Our target is a lipocalin/cytosolic fatty-acid binding domain-containing protein from Tylenchoidea: MADKFVGKWKLTDSDNFNDYLKEVGVGMIARTGAAAVKPVLEFVVDGDNWKMTSTSTFANWVCDFKIGEPKEQKTADGRTLMSTFTFTDGKLIEEQKKISEKDKDSHIERYVDGDGKMVITCESGGVKAVRKYEKM

Our starting design is a 66-residue minibinder: MTLEEVREEFIEFVRVARKNVDSGARYSRAEFRRFMRALARNVLSEEGLETEENIDELMEVYDEIM

Computed backbone of the complex, before any changes:
Amino acid sequence: MADKFVGKWKLTDSDNFNDYLKEVGVGMIARTGAAAVKPVLEFVVDGDNWKMTSTSTFANWVCDFKIGEPKEQKTADGRTLMSTFTFTDGKLIEEQKKISEKDKDSHIERYVDGDGKMVITCESGGVKAVRKYEKM
Amino acid sequence: MTLEEVREEFIEFVRVARKNVDSGARYSRAEFRRFMRALARNVLSEEGLETEENIDELMEVYDEIM
């Protein structure tokens, strides 16, 4: 089930991501940069211990996490958030909780669909983005 | 946005980007610089401030930070 995530994935489709980033407080520079790239996402899974890597010209980002364990993480745009990852019904669910009052909470879900694409949804404040990746 | 506001946001972004590059750089610094120049142009264009002088000014700030 979690093994479907393992490997490298290339961004192929992105919907409403600029508006989602605006909703969570990301400035124009970072939003423009994020829109200009198609990252490669990689997962390595060992039981409850996961490594998620995103590689692009915009930013290289690595998150080592354990299912169920809150982790402080920095986003590529410089926000610091408390993330908790859970794995339920084939979905990797990330709850991002603000640490600073100026930031926003966010809900992110990642799953592999029936066509073998990774679908990632990001939602905050009623604004939802959908990004799709294809296995490399 | 004014040019000064764009410049301030650009500085802040480059400082964050430097920390990310320092911790996990996996591609050439020349490639990243070309990306950042294209980014500067796109942002200035969206604000009606696109000139080669303004782009060069932002890239001077980039070079000082990086």
């Amino acid at each position: 089930m979690a093994d479907k995530f393992v490997g490298k994935w290339k961004l192929t489709d992105s919907d409403n991501f600029n508006d989602y980033l605006k909703e969570v407080g990301v400035g124009m520079i970072a939003r423009t940069g994020a829109a200009a790239v198609k990252p490669v996402l990689e997962f390595v899974v060992d039981g409850d211990n996961w490594k998620m890597t995103s590689t692009s010209t915009f930013a290289n980002w690595v998150c080592d996490f354990k299912i169920g364990e809150p982790k402080e993480q920095k986003t590529a745009d410089g926000r610091t958030l408390m993330s908790t990852f859970t794995f339920t019904d084939g979905k990797l669910i990330e709850e991002q909780k603000k640490i600073s009052e100026k930031d926003k909470d966010s809900h992110i879900e990642r799953y592999v669909d029936g066509d073998g694409k990774m679908v990632i949804t990001c939602e905050s404040g009623g604004v939802k983005a959908v990004r799709k990746y294809e296995k490399m | 946005m004014t040019l000064e506001e764009v410049r301030e946001e650009f500085i802040e972004f480059v400082r964050v980007a430097r920390k990310n590059v320092d911790s996990g750089a996996r591609y050439s610094r020349a490639e990243f610089r070309r990306f950042m120049r294209a980014l500067a142009r796109n942002v200035l264009s969206e604000e009606g401030l696109e000139t080669e002088e303004n782009i060069d000014e932002l890239m001077e700030v980039y070079d000082e930070i990086m």

The site has a largely nonpolar helical stretch, from target Met28 to Ala36, beside a loop carrying Thr57 and Phe58. The binder's first helix brings Glu9, Phe10 and Phe13 to this surface, and its second brings Phe35, Leu39 and Val43. Every structure and outcome here is a model's prediction, plausible but untested by experiment. We compare each mutant with the baseline, the best design so far.

We begin with binder valine 16 to lysine and leucine 39 to glutamine. This mutant underperforms badly in silico. Leu39 normally rests against target Ile29, Thr32 and Gly33, while Val16 only grazes the target. The model cannot place the mutant reliably, perhaps because a polar amide suits that patch poorly.

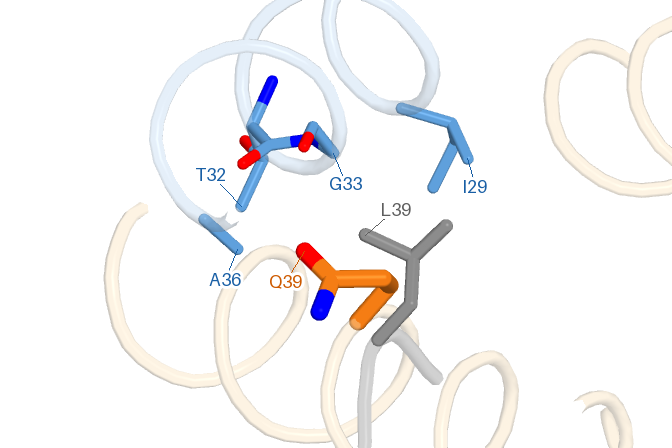
Binder leucine 39 to glutamine, old side chain gray and new orange, with target Ile29, Thr32, Gly33 and Ala36 in blue. These views use one predicted model apiece and draw its polar contacts as dashes; the text goes by what most predictions agree on, which may be fewer bonds.

Next come glutamate 31 to arginine and leucine 39 to alanine, giving a far poorer predicted binder. No dependable complex emerges. Binder Glu31 hardly reaches target Thr57, so I suspect the alanine, which is too short to fill leucine's space.

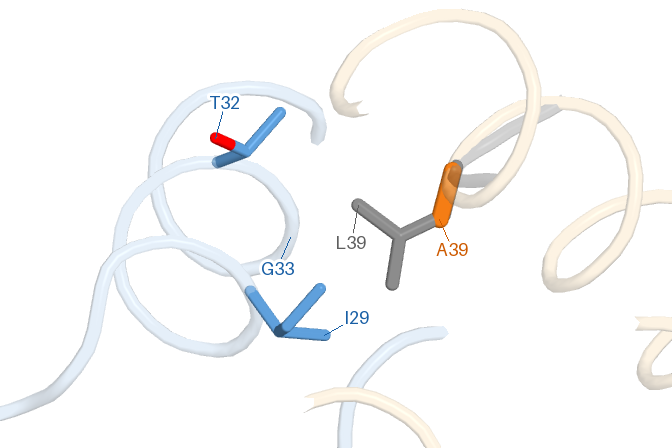
Binder leucine 39 to alanine, overlaid on the baseline pose, with target Ile29, Thr32 and Gly33.

Now take phenylalanine 13 to arginine with tyrosine 27 to leucine. The pair underperforms in silico. In the baseline, Phe13 lies against target Ile29, Ala30 and Phe58, and Tyr27 brushes the target near Thr57. With both rings gone the placement is uncertain, and we cannot separate their effects.

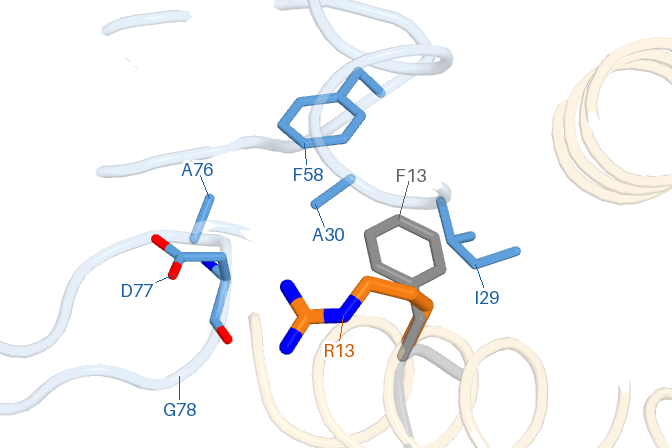
Binder phenylalanine 13 to arginine, overlaid on the baseline pose, with target Ile29, Ala30 and Phe58.

Glutamate 9 to arginine, together with leucine 39 to phenylalanine, makes a poorer predicted binder. Binder Glu9 ordinarily hydrogen-bonds to the backbone of target Met28. Arginine may forfeit that bond, or the ring may crowd the target helix, but there is no trustworthy structure to check.

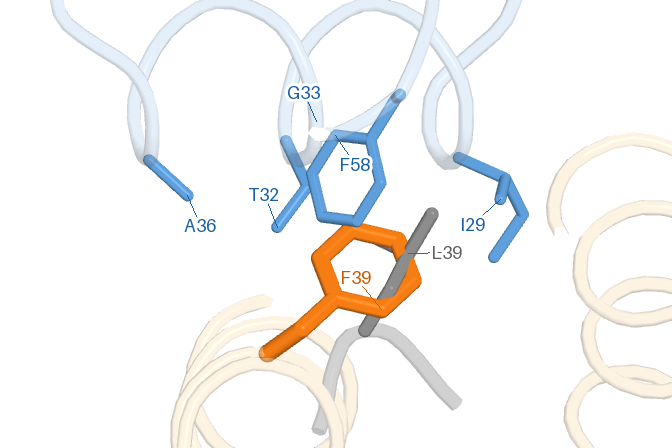
Binder leucine 39 to phenylalanine, with target Ile29, Thr32, Gly33 and Phe58.

What about asparagine 42 to lysine? It outperforms the baseline in silico, and we carry it forward. Where asparagine only skims target Thr32, lysine settles against it, probably because its longer hydrocarbon stem can reach the threonine.

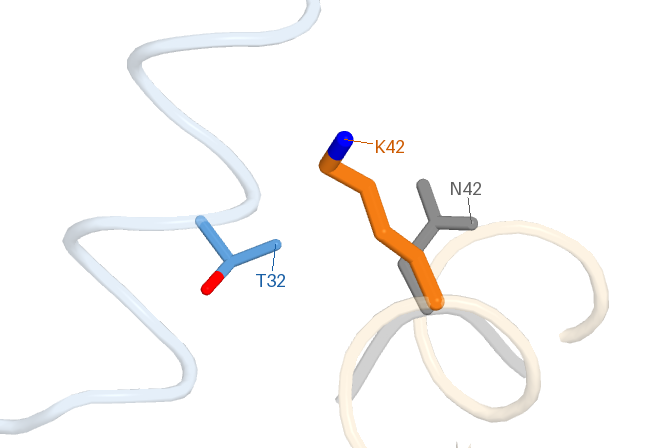
Binder asparagine 42 to lysine, with target Thr32.

Phenylalanine 13 to arginine with glutamate 46 to valine comes out about level in silico, so the baseline stays. Arg13 keeps contact with target Ile29 and Phe58 and hydrogen-bonds to the backbone of Asp77, while Val46 largely withdraws from target Met28. Gains and losses may cancel. Arginine is evidently tolerable at position 13 in this setting.

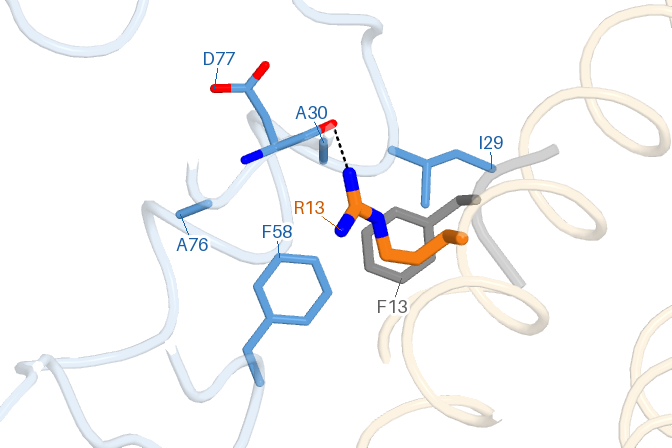
Binder phenylalanine 13 to arginine, with target Ile29, Phe58 and Asp77.

With leucine 39 to arginine and lysine 42 to glycine, we get a much poorer predicted binder. The model finds no convincing arrangement. Both original side chains touch target Thr32, and either replacement could hurt: arginine brings charge to a mostly nonpolar patch, and glycine removes a side chain and tends to loosen helices.

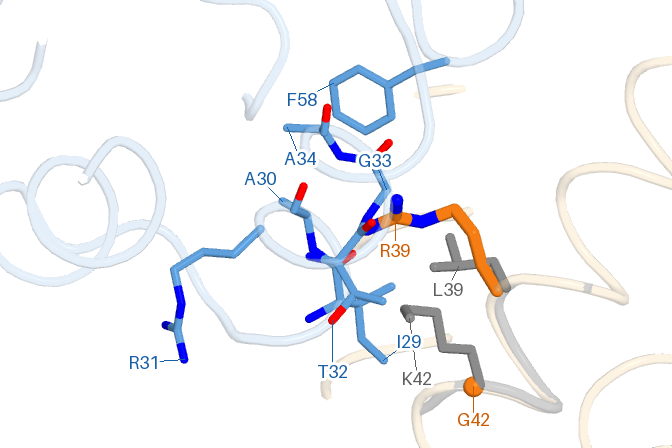
Binder leucine 39 to arginine and lysine 42 to glycine, overlaid on the baseline pose, with target Ile29, Thr32 and Gly33.

The next mutant combines phenylalanine 10 to serine with alanine 25 to leucine, and it underperforms heavily in silico. Binder Phe10 leans on target Ile29, whereas Ala25 scarcely meets target Asn60. Losing the ring's nonpolar surface is a plausible cause, though the mutant's position is too uncertain to tell.

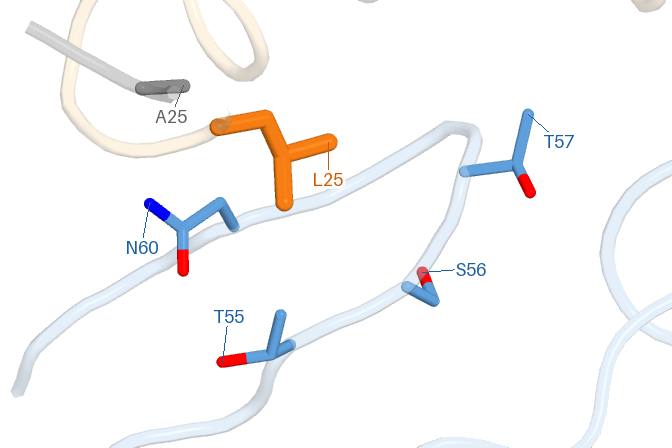
Binder alanine 25 to leucine, with target Thr55, Ser56, Thr57 and Asn60.

Now consider methionine 36 to tyrosine and alanine 40 to isoleucine. This is a far better predicted binder, and both mutations join the baseline. Met36 has no stable contact with the target, but Tyr36 lies against target Phe58 and hydrogen-bonds to its backbone, a double role suited to a ring bearing a hydroxyl. Binder Glu9 also gains a bond to the backbone of target Ile29. Position 40 makes no lasting target contact either way, although it could help indirectly.

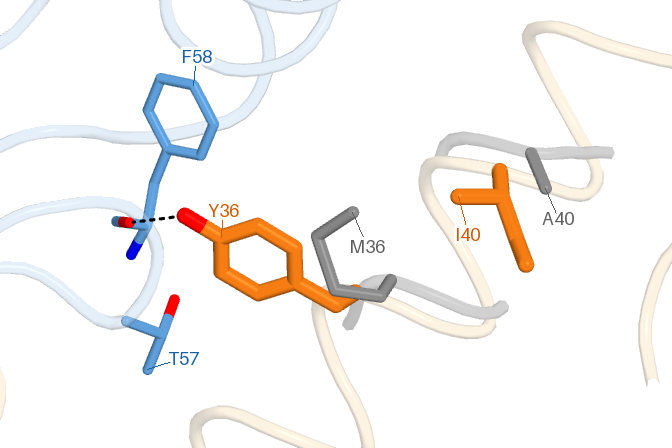
Binder methionine 36 to tyrosine and alanine 40 to isoleucine, with target Thr57 and Phe58.

Phenylalanine 13 to aspartate, paired with valine 16 to leucine, underperforms by a wide margin in silico. Asp13 hydrogen-bonds to the backbone of target Ala30 but gives up Phe58 and Asp77, and position 16 shifts from target Gly78 to Asp77. One bond may not repay the cost of putting a carboxylate among nonpolar groups and near another acid.

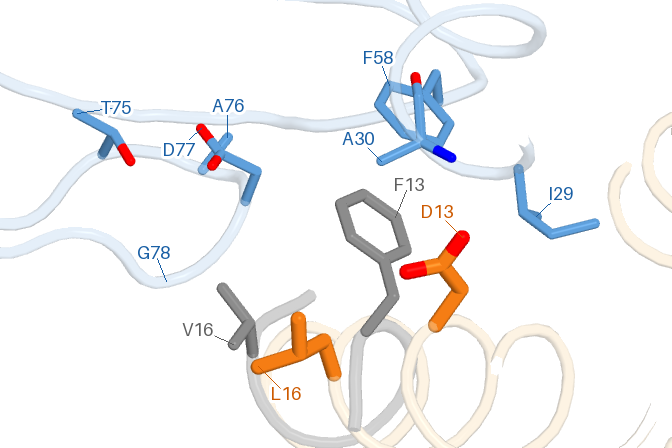
Binder phenylalanine 13 to aspartate and valine 16 to leucine, with target Ala30, Phe58, Asp77 and Gly78.

Here is leucine 39 to phenylalanine alone, a much poorer predicted binder. The ring keeps leucine's contacts with target Thr32, Gly33 and Phe58 and adds Ile29. Yet binder Ser23 and Arg26 lose their hydrogen bonds to target Asn60 and Thr55, respectively. The extra bulk seems to shift the binder, at a cost some distance away.

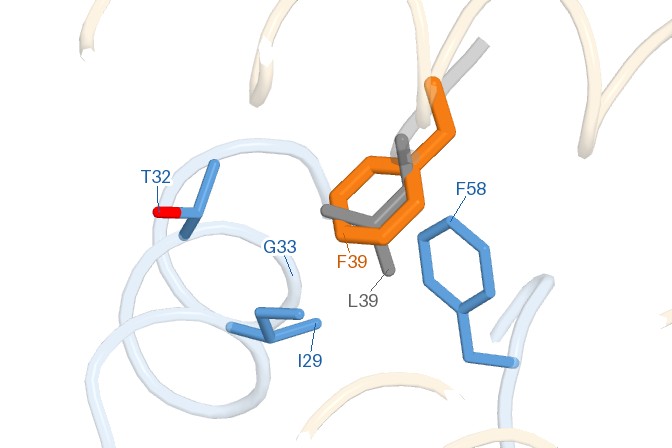
Binder leucine 39 to phenylalanine, with target Ile29, Thr32, Gly33 and Phe58.

When we change phenylalanine 35 to isoleucine and tyrosine 36 to leucine, the mutant sharply underperforms in silico. Ile35 retains target Thr57 and Phe58 but loses Gly33, Ala36 and Val37. Leu36 lacks the hydroxyl for the backbone bond and only grazes target Phe58. These smaller side chains apparently cannot span the target's helix and loop.

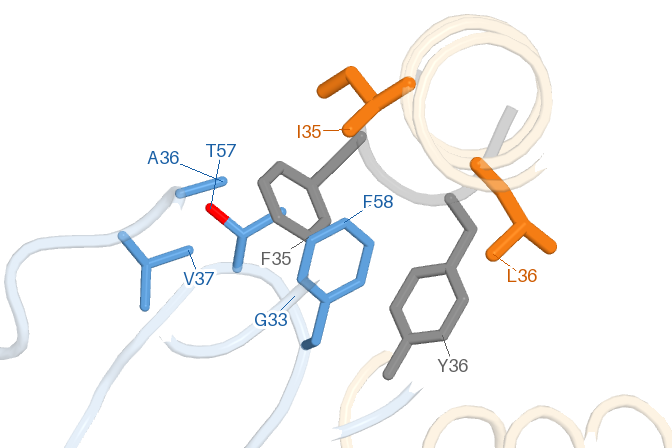
Binder phenylalanine 35 to isoleucine and tyrosine 36 to leucine, with target Gly33, Ala36, Val37, Thr57 and Phe58.

Serine 23 to valine with phenylalanine 32 to isoleucine outperforms in silico and becomes our baseline. Position 23 trades a backbone hydrogen bond to target Asn60 for close packing there, and binder Asn20 gains a bond to that residue's backbone. Ile32 lets go of target Phe58 and only brushes Thr57. The fit around Asn60 may outweigh that loss, but neither mutation is tested alone.

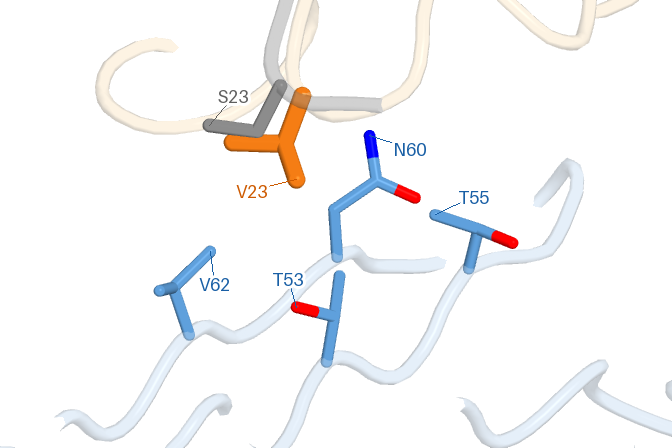
Binder serine 23 to valine, with target Thr53, Thr55, Asn60 and Val62.

On its own, phenylalanine 35 to serine gives a poorer predicted binder. Serine still meets target Thr57 and Phe58, but no longer Gly33, Ala36 or Val37. This supports the idea that the ring's reach to the target helix matters.

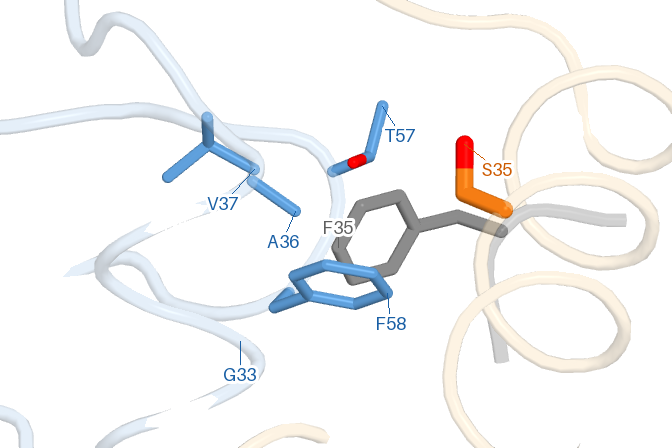
Binder phenylalanine 35 to serine, with target Gly33, Ala36, Val37, Thr57 and Phe58.

And phenylalanine 35 to tyrosine with tyrosine 36 to valine? That mutant greatly underperforms in silico. Tyr35 also loses target Gly33, Ala36 and Val37, perhaps because its hydroxyl fits that nonpolar surface poorly. Val36 touches target Phe58 without the hydrogen bond, and binder Asn20 loses its bonds to target Asn60.

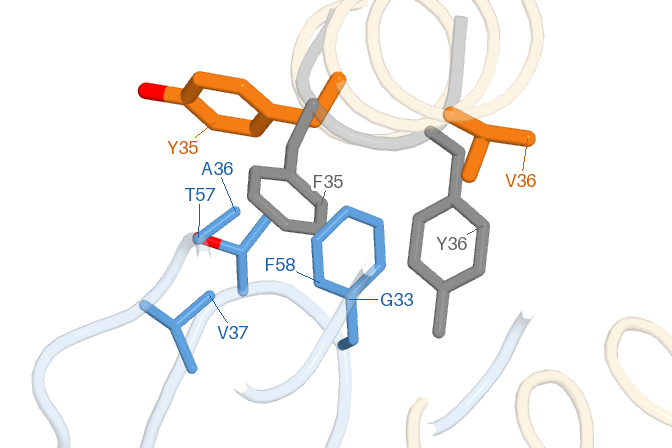
Binder phenylalanine 35 to tyrosine and tyrosine 36 to valine, with target Gly33, Ala36, Val37, Thr57 and Phe58.

Phenylalanine 13 to valine and lysine 19 to glutamate together yield a better predicted binder, and we keep both. Lys19 puts a positive charge near target Lys74, whereas Glu19 forms a salt bridge with it. Val13 keeps target Ala30 and Phe58 and exchanges Asp77 for Ile29. Turning repulsion into attraction is an appealing explanation, though valine may contribute too.

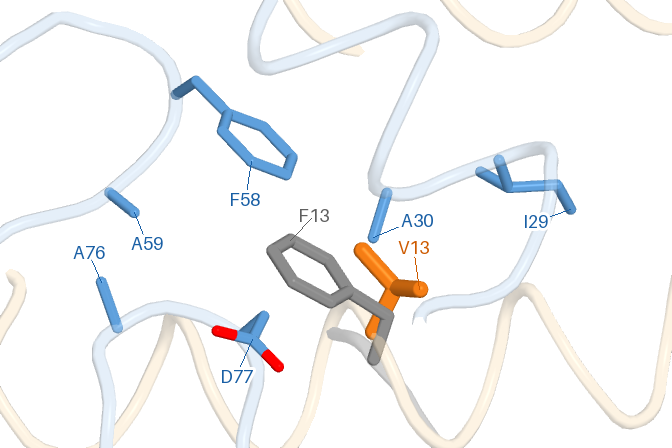
Binder phenylalanine 13 to valine, with target Ile29, Ala30, Phe58 and Asp77.

Asparagine 20 to glutamine leaves performance in silico essentially unchanged, and the baseline stands. Both amides sit against target Asn60, and the longer one hydrogen-bonds to the backbones of target Asn60 and Ala76. However, binder Val21 loses its own backbone bond to Asn60, which may offset the gain.

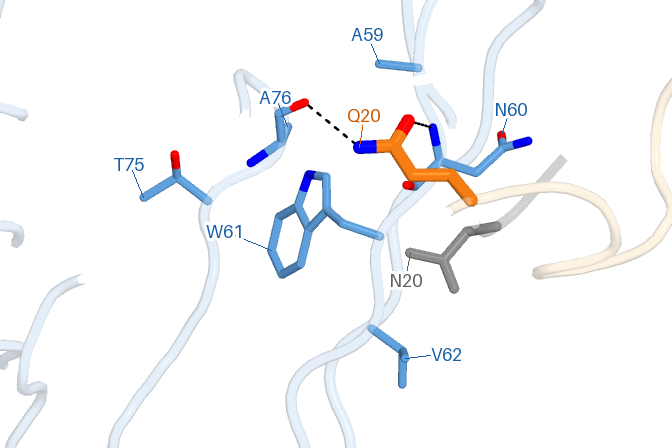
Binder asparagine 20 to glutamine, with target Asn60 and Ala76.

The best design overall therefore carries Val13, Glu19, Val23, Ile32, Tyr36, Ile40 and Lys42. It is a far better predicted binder than the start, with a confidently modelled interface.

Here is its sequence: MTLEEVREEFIEVVRVARENVDVGARYSRAEIRRFYRALIRKVLSEEGLETEENIDELMEVYDEIM

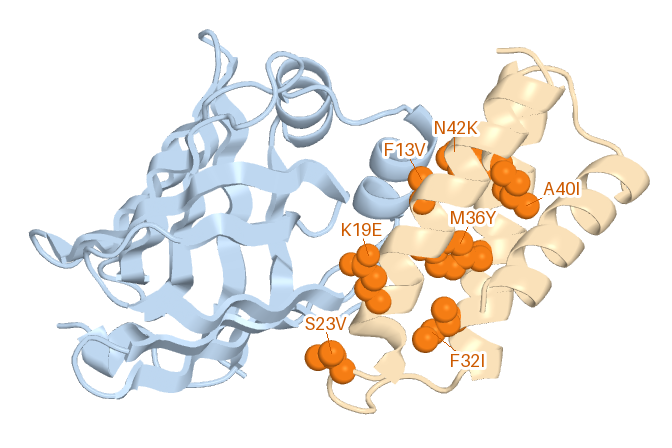
The whole final complex, target pale blue and binder pale orange, with side chains that differ from the start as orange spheres.

So what does this target want? The predictions favor a closely fitted nonpolar centre: binder Leu39 against target Ile29, Thr32 and Gly33, binder Phe35 bridging the target's helix and loop, and binder Tyr36 offering both a ring and a hydrogen bond to target Phe58. Binder Phe10, Val13 and Val43 surround target Ile29, and position 13 need not be aromatic.

At the edges, the favored design sets Glu9 against the backbone of target Met28 and Ile29, Glu19 opposite target Lys74, Lys42 along target Thr32, and residues 20, 21 and 23 around target Asn60. The predictions argue against a smaller, bulkier or polar residue at binder position 39, and against replacing Phe35. On the evidence of paired mutations only, they also discourage aspartate at position 13 and the loss of Phe10 or Tyr36.